Side-chain substitutions in a nanobody directed at a Bacillales GNAT family acetyltransferase

The site on this GNAT family acetyltransferase from Bacillales mixes exposed hydrophobic side chains with charged residues and accessible backbone. A binder must cover the nonpolar surface while finding partners for the polar groups it shields from water. All structures and effects described here are predictions, and none rests on a binding measurement.

Target sequence: MWPDRELDYIKLKDDEMGQHYGLFVSDQLVSVISLFIENNEAQFRKFATLAGQQGQGYGSQLLSYTIQQAKQAGVQRIYCNARTEKTGFYSKFGLLPTGDSFVRGGKSYVIMERVYAASSSTSHHDSSSEA

Starting nanobody sequence: QVKLQESGGGLVQPGGSLRLSCASSVPIFSDDRLGWYRQAPGKQRELVAGIYLKTSTRYADSVKGRFTISRDDAKNTVFLQMNSLTTEDTAVYYCNALFLDGDSLLDYWGQGTQVTVSS

Computed backbone of the complex, before any changes:
């Protein structure tokens, strides 16, 4: 099944408002995300998937791709303003809730982040003590 | 209620030009994604041209250099200028808009306009 679908990750635009990516499936744009890099940190915003195509893994694939792009750019931290009910989704990508939260428009948000080591030259496993 | 209405299709000879228009019943904003698709008889619908984030464009290889997508947000309209047409461009052309709504892209399609390139 997977080999029959042509996935194409496209940088739609790169400007002062960020790096804007789209995921195309057979030339149809199905998911979008914007990545903002400043001071070795990346924030993503405007992450959305085509309503009729949600639940197909497209959002997960685009987010994974975008995180990889941020890591290749050398960022030490990736974060977003997550809806409280979406924390489980972002946790799958190694983002953890911070203590920072807020309410806007009657909706609850928590800042979620993943922090990377400044250097990754080691072969040691840095594991489980982070809970 | 979002409606997209195409116009400008018709019959044209090879080497000719046409300009398609698509009027939106609602405002078009800079971060909306707009495009033209086409479907020839017996073929699947394919992307012809997309315009994203106001100015970023993407074209099918078969139309690159011949077709130009543009937008006029004050008129809520997207255009497709088609030059150097060949019989292989014969298809129904559909306007598409993707509007961002929270974590969803909501897609809307026009009813299509026929373009026929024939001697």
């Amino acid at each position: 099944m997977w080999p029959d679908r042509e996935l194409d990750y496209i940088k739609l635009k790169d400007d002062e408002m960020g790096q804007h990516y789209g995921l195309f499936v057979s030339d149809q744009l199905v998911s979008v995300i914007s990545l903002f890099i400043e001071n070795n940190e990346a924030q993503f915003r405007k992450f959305a998937t085509l309503a009729g195509q949600q639940g197909q893994g497209y959002g997960s694939q685009l987010l994974s791709y975008t995180i990889q792009q941020a890591k290749q750019a050398g960022v030490q931290r990736i974060y977003c303003n997550a809806r409280t009910e979406k924390t489980g989704f972002y946790s799958k990508f190694g983002l953890l809730p911070t203590g920072d939260s807020f309410v806007r428009g009657g909706k609850s948000y928590v800042i979620m982040e993943r922090v990377y080591a400044a250097s990754s030259s080691t072969s040691h496993h840095d594991s489980s003590s982070e809970a | 209620q979002v409606k997209l209405q195409e116009s400008g299709g018709g019959l044209v000879q090879p080497g000719g030009s046409l300009r398609l228009s698509c009027a939106s019943s609602v405002p078009i904003f800079s971060d909306d994604r707009l495009g033209w698709y086409r479907q020839a008889p017996g073929k699947q619908r394919e992307l012809v041209a997309g315009i994203y984030l106001k100015t970023s464009t993407r074209y099918a290889d078969s139309v690159k250099g011949r077709f130009t997508i543009s937008r006029d947000d004050a008129k809520n309209t997207v255009f497709l200028q088609m030059n150097s047409l060949t019989t292989e461009d014969t298809a129904v052309y559909y306007c598409n808009a993707l509007f961002l709504d929270g974590d969803s892209l909501l897609d809307y399609w026009g009813q299509g306009t026929q373009v026929t390139v024939s001697s």

Residues are numbered sequentially along each chain, without an antibody numbering scheme. Each design modifies the best nanobody so far, called the working design.

The first design changes aspartate 31 to phenylalanine in CDR1, where the aspartate forms a salt bridge with target Lys46. With this substitution, predicted affinity slips. No reliable binding pose emerges, so the cause is uncertain, although an aromatic ring may suit this polar spot poorly. Asp31 stays.

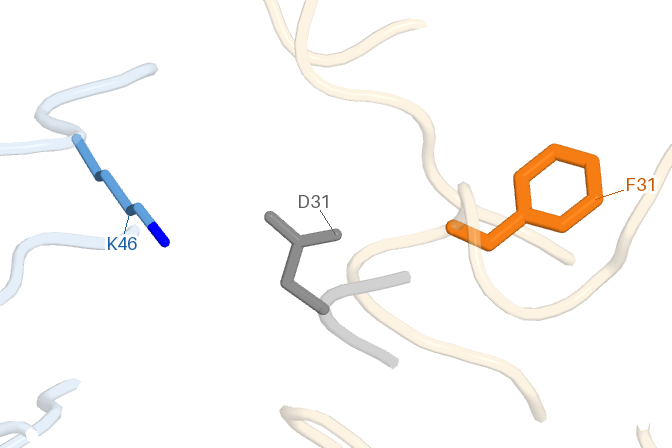
Aspartate 31 to phenylalanine near target Lys46, overlaid on the earlier pose, with the old side chain gray, the new orange and the target blue. In every panel, a dashed line is a polar contact in that particular model; only those that persist from model to model count as bonds in the text.

Leucine 98 to glycine removes a CDR3 side chain that rests against target Leu29. The swap is expected to leave a much weaker binder. The complex cannot be modelled with confidence, but lost hydrophobic cover and a looser backbone are plausible causes. Leu98 is retained.

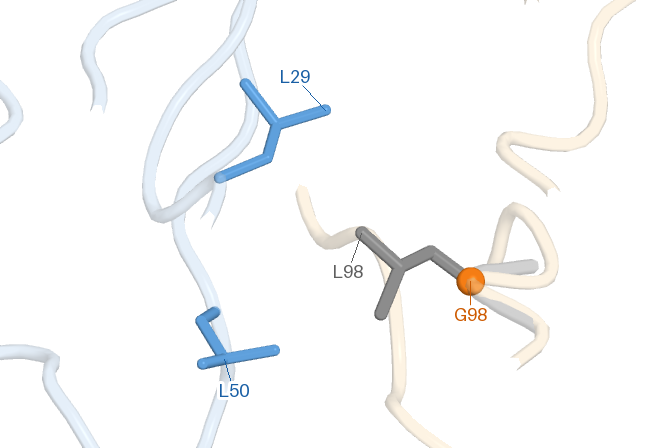
Leucine 98 to glycine, overlaid on the earlier pose beside target Leu29 and Leu50.

Aspartate 103 to glutamine alters a CDR3 residue that pairs with target Lys86 and hydrogen-bonds through its backbone to target Thr49 and Gln54. If tested, it should come out about level with the working design. Glutamine keeps the backbone bonds and trades the salt bridge for a hydrogen bond to target Tyr90, which may compensate. Asp103 stays.

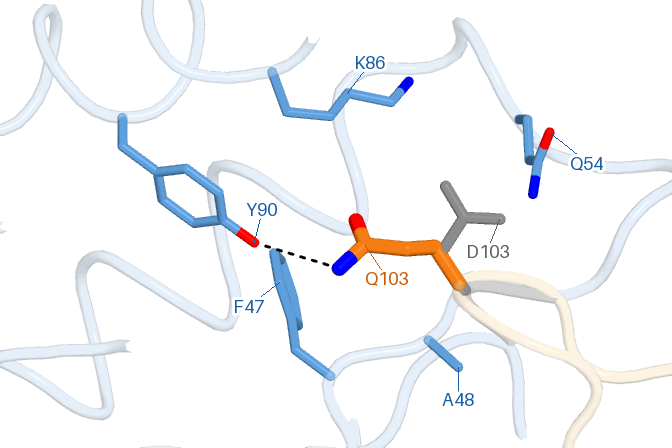
Aspartate 103 to glutamine, with target Gln54, Lys86 and Tyr90.

Arginine 58 to isoleucine replaces a CDR2 residue that lies against target Phe24 and forms salt bridges with target Asp8 and Asp27. The substitution is predicted to reduce affinity and is dropped. The pose is uncertain, but a short, branched side chain may lack the reach needed here.

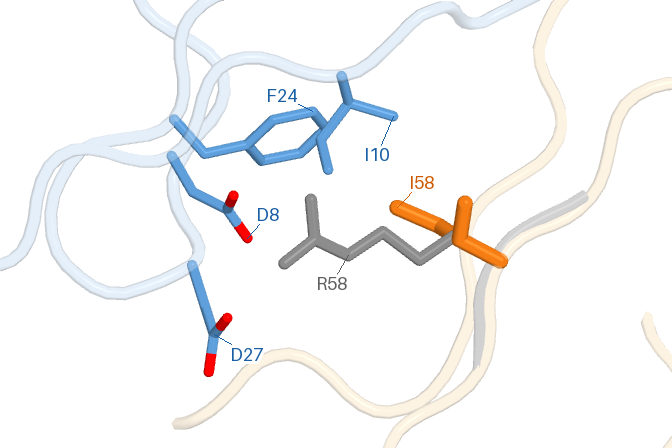
Arginine 58 to isoleucine, overlaid on the earlier pose near target Asp8, Ile10, Phe24 and Asp27.

Leucine 105 to tyrosine changes a CDR3 residue nestled among target Val32, Ala48, Thr49 and Leu50, with backbone hydrogen bonds to target Thr49 and Ala51. When it is introduced, modelled binding is greatly weakened. No dependable pose results, and the phenol may be too large or polar for this niche. Leu105 remains.

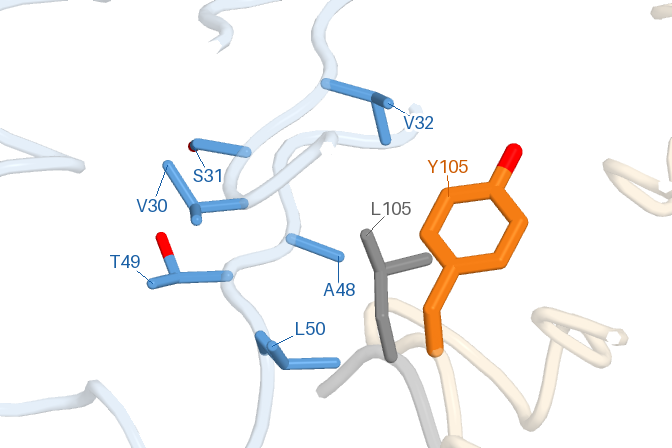
Leucine 105 to tyrosine, overlaid on the earlier pose among target Val32, Ala48, Thr49 and Leu50.

Leucine 105 to isoleucine puts an isomer into the same niche. Here predicted affinity falls steeply, again without a trustworthy pose, and leucine is kept. Hydrophobicity alone seems insufficient: branching next to the backbone may disturb the fit or the neighboring hydrogen bonds.

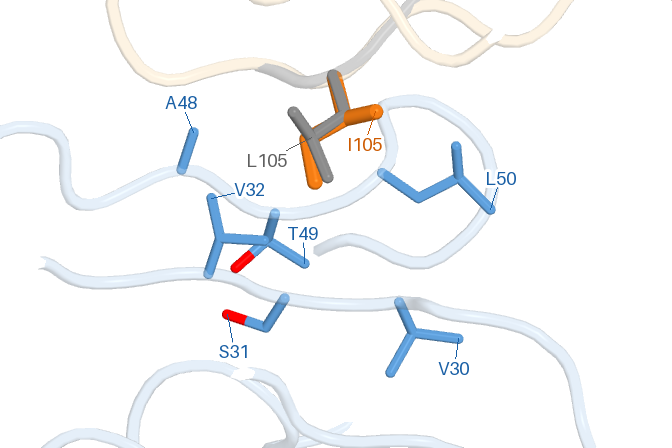
Leucine 105 to isoleucine, with target Val32, Ala48, Thr49 and Leu50.

Serine 104 to threonine adds a methyl group to a CDR3 residue that hydrogen-bonds to target Gln54. The swap should yield a stronger binder. Threonine preserves the bond and also contacts target Ala51, probably burying a little more nonpolar surface. Thr104 enters the working design.

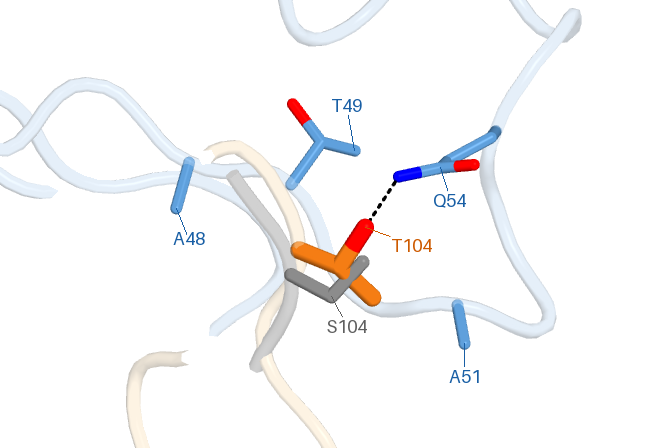
Serine 104 to threonine, with target Ala51 and Gln54.

Aspartate 103 to glutamate lengthens the side chain paired with target Lys86. This design is expected to fall behind the working design and is set aside. Only the backbone bond to target Thr49 survives. Unlike aspartate or glutamine, glutamate finds no side-chain partner, suggesting that a satisfied polar group matters more here than charge.

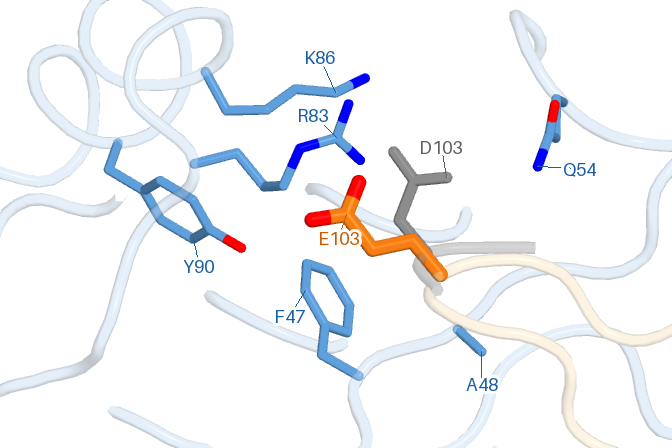
Aspartate 103 to glutamate, with target Gln54, Arg83, Lys86 and Tyr90.

Arginine 33 to tyrosine replaces a CDR1 residue lying over target Leu29 and Val32. The computed effect is affinity-enhancing. Tyrosine keeps both contacts and reaches target Leu12, and its ring probably suits this hydrophobic patch better than a charged group does. Tyr33 is carried forward.

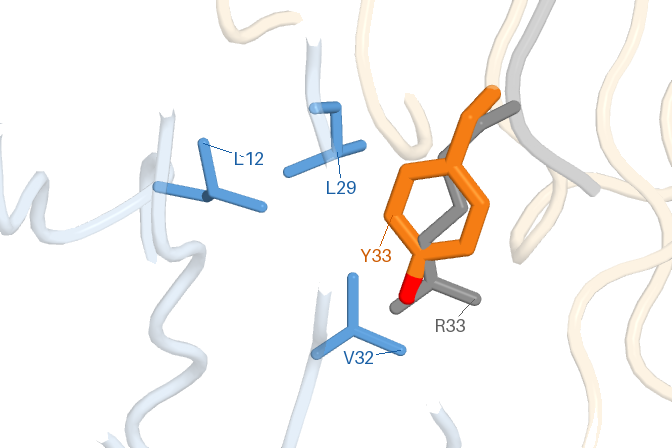
Arginine 33 to tyrosine, with target Leu12, Leu29 and Val32.

Tyrosine 52 to valine shrinks a CDR2 residue spanning target Leu12, Phe24 and Leu29. Once it is introduced, predicted binding is severely weakened. Valine touches only target Leu12, apparently leaving much of the patch uncovered. Tyr52 stays.

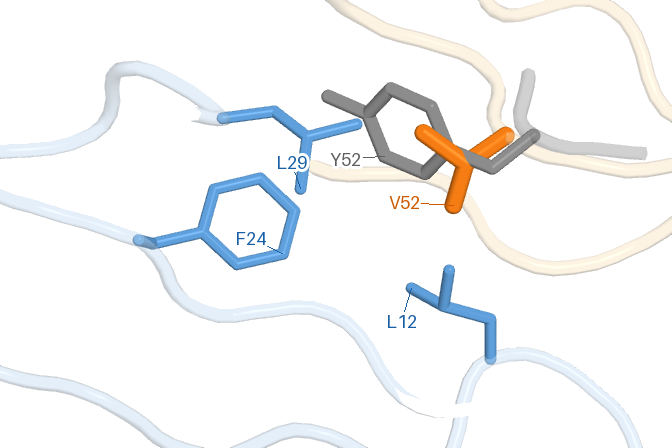
Tyrosine 52 to valine, with target Leu12, Phe24 and Leu29.

Leucine 53 to glycine deletes a CDR2 side chain in contact with target Leu12 and His20. Modelled affinity declines, and Leu53 is kept. Glycine merely grazes target Lys13, while binder Tyr52 shifts from target Phe24 and Leu29 toward Lys13 and His20. A substantial side chain here may help hold neighboring residues in place.

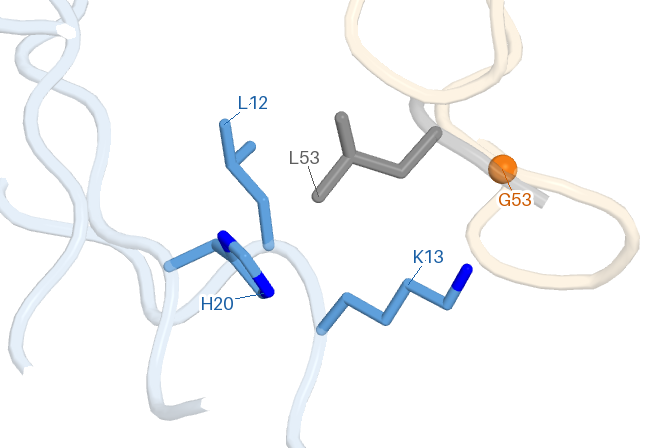
Leucine 53 to glycine, with target Leu12, Lys13 and His20.

Threonine 104 to glutamine extends the residue that touches target Ala51 and bonds to target Gln54. The swap should leave an about equally good binder. Glutamine loses the hydrogen bond but keeps the alanine contact, which may be the more useful one, and binder Leu105 now also meets target Ser31. Thr104 remains.

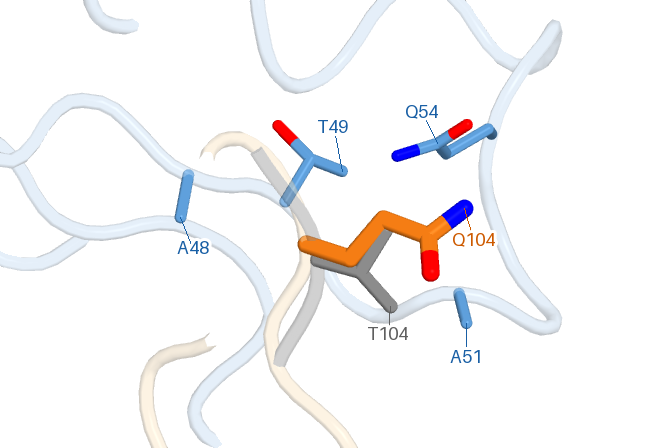
Threonine 104 to glutamine, with target Ala51 and Gln54.

The next design combines threonine 55 to tryptophan, arginine 58 to methionine and leucine 100 to glutamate. In CDR2, Thr55 brushes target Lys13 and Arg58 engages target Asp8, Asp27 and Phe24, while Leu100 in CDR3 leans on target Lys46. If tested, the combination should come out far behind the working design. Tryptophan finds no lasting contact, methionine keeps only target Phe24, and glutamate forms a salt bridge with target Lys46. No single substitution can be blamed, and none is kept.

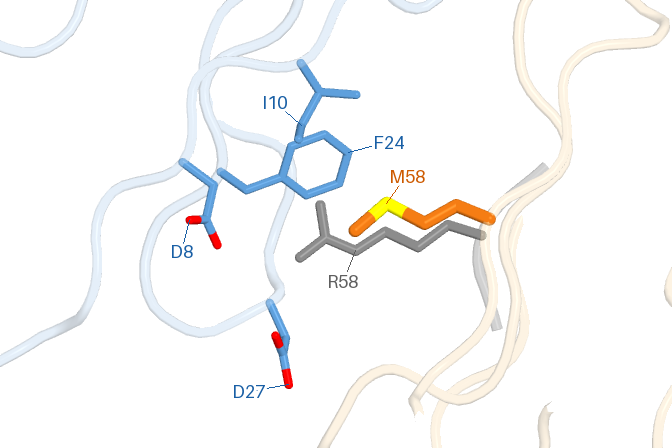
Arginine 58 to methionine, with target Asp8, Ile10, Phe24 and Asp27.

Aspartate 107 to proline changes a CDR3 residue resting on target Leu50. The substitution is predicted to enhance affinity and is adopted. Proline keeps that contact, binder Leu98 joins it, and binder Arg58 gains a hydrogen bond to the backbone of target Ser26. Proline may help by stiffening the loop and removing charge beside a nonpolar residue.

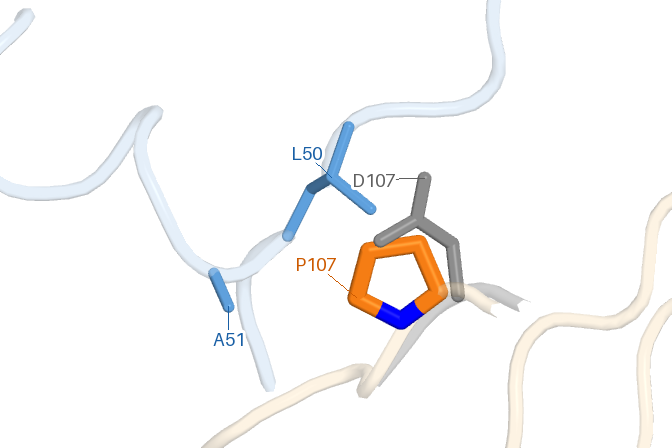
Aspartate 107 to proline, with target Leu50 and Ala51.

Serine 56 to asparagine, glycine 102 to alanine and leucine 105 to phenylalanine come together. Ser56 in CDR2 bonds to the backbone of target Leu12 and Lys13, Gly102 in CDR3 skims target Phe47 and Ala48, and binder Leu105 fills its niche. With all three introduced, computed binding is greatly weakened, and they are discarded. Asparagine loses the bond to target Leu12, and alanine makes only glancing contacts. Phenylalanine keeps the backbone bonds but no longer presses against target Thr49, while binder Tyr33 loses target Leu12 and Val32. Crowding at position 105 would fit the earlier results, although its effect is not isolated.

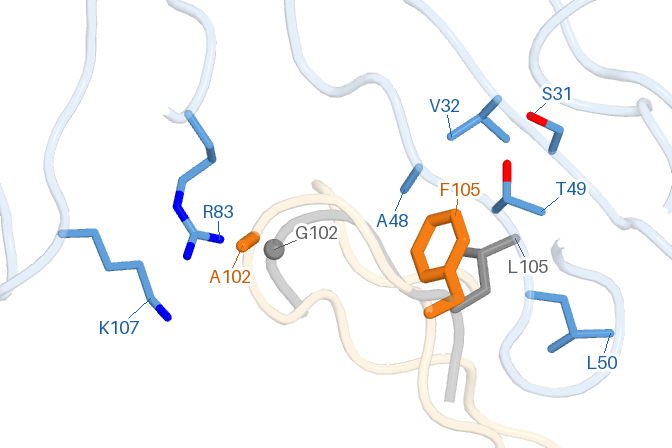
Leucine 105 to phenylalanine and glycine 102 to alanine, with target Val32, Ala48, Thr49, Leu50, Arg83 and Lys107.

Lysine 54 to isoleucine alters a CDR2 residue with no persistent target contact. Predicted affinity is essentially preserved, and Lys54 stays. Isoleucine also makes no lasting contact. Elsewhere, new hydrogen bonds to target Asp27 and Lys13 may offset the loss of the salt bridge from binder Asp31.

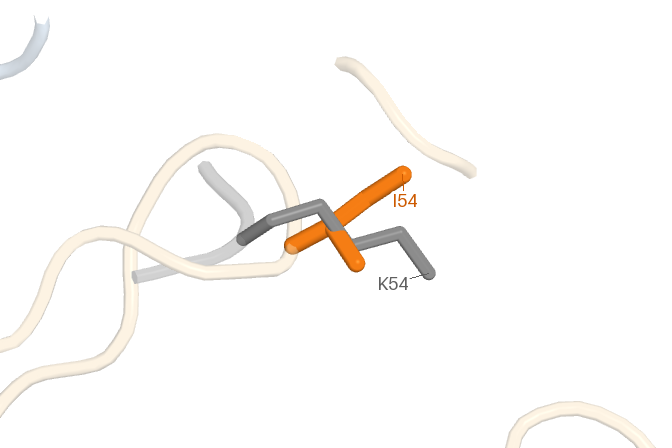
Lysine 54 to isoleucine, with no target residue near enough to be drawn.

Leucine 53 to arginine replaces a side chain now touching target Leu12, Lys13 and His20. The exchange should give a binder of similar strength, and Leu53 is retained. Arginine still contacts target Lys13 and His20, hydrogen-bonds to the latter and pairs with target Asp15. Repulsion from nearby target Lys46 and rearranged packing of binder Tyr33 and Tyr52 may cancel these gains.

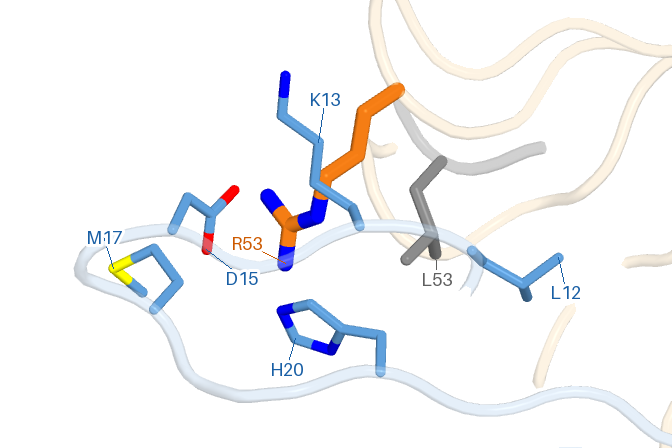
Leucine 53 to arginine, with target Leu12, Lys13, Asp15 and His20.

Another design joins isoleucine 28 to leucine, phenylalanine 29 to glutamate and leucine 100 to proline. The two CDR1 residues have no stable target contact, whereas binder Leu100 lies against target Lys46. This combination is expected to come out ahead, and all three substitutions are kept. None of the new residues holds a steady contact. Binder Tyr37 and Leu47 gain hydrogen bonds to target Asp27, and binder Leu53 gains one to target Lys13, while binder Arg58 loses its salt bridge to target Asp8. An effect on loop shape is possible, but the contacts neither explain the gain clearly nor single out a substitution.

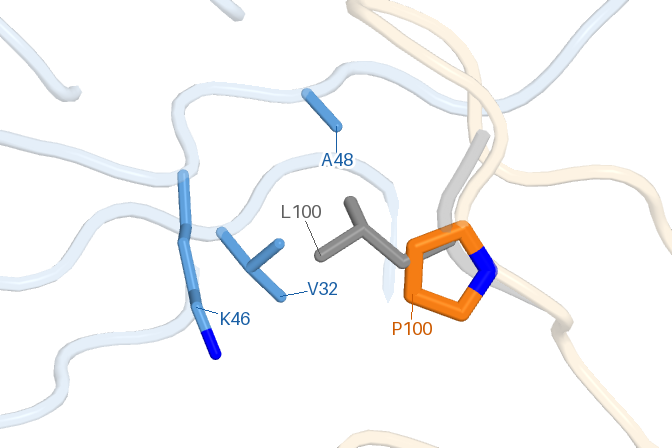
Leucine 100 to proline, with target Val32, Lys46 and Ala48.

The best design overall carries Leu28, Glu29, Tyr33, Pro100, Thr104 and Pro107, and is predicted to bind far better than the starting nanobody.

Final sequence: QVKLQESGGGLVQPGGSLRLSCASSVPLESDDYLGWYRQAPGKQRELVAGIYLKTSTRYADSVKGRFTISRDDAKNTVFLQMNSLTTEDTAVYYCNALFPDGDTLLPYWGQGTQVTVSS

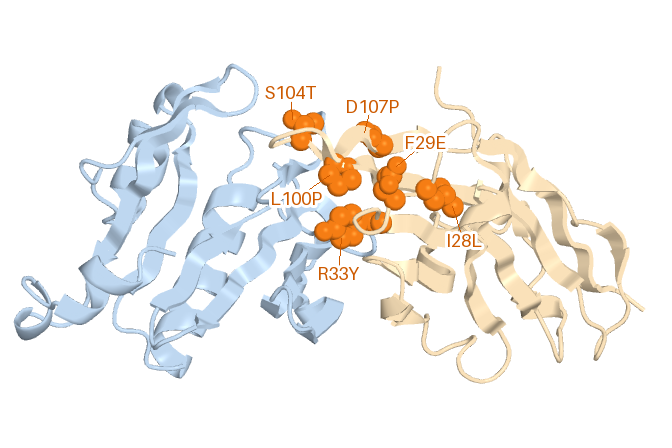
The final complex, with the target pale blue, the binder pale orange and side chains that differ from the start as orange spheres.

Against this target, the predictions favor close-fitting hydrophobic cover. Binder position 105 does best with leucine, seated among target Val32, Ala48 and Leu50, with its backbone bonded to target Thr49 and Ala51. Tyrosines at binder positions 33 and 52, together with leucine at 98, cover the patch around target Leu12, Phe24 and Leu29. Around this core, the favored binder residues are aspartate at 31, leucine or arginine at 53, arginine at 58, aspartate or glutamine at 103, threonine or glutamine at 104, and proline at 107. Binder Leu28, Glu29 and Pro100 are supported only as a set. The predictions disfavor small side chains at binder positions 52, 53 and 98, isoleucine or tyrosine (and possibly phenylalanine) at 105, glutamate at 103, and the nonpolar replacements tried at 31 and 58.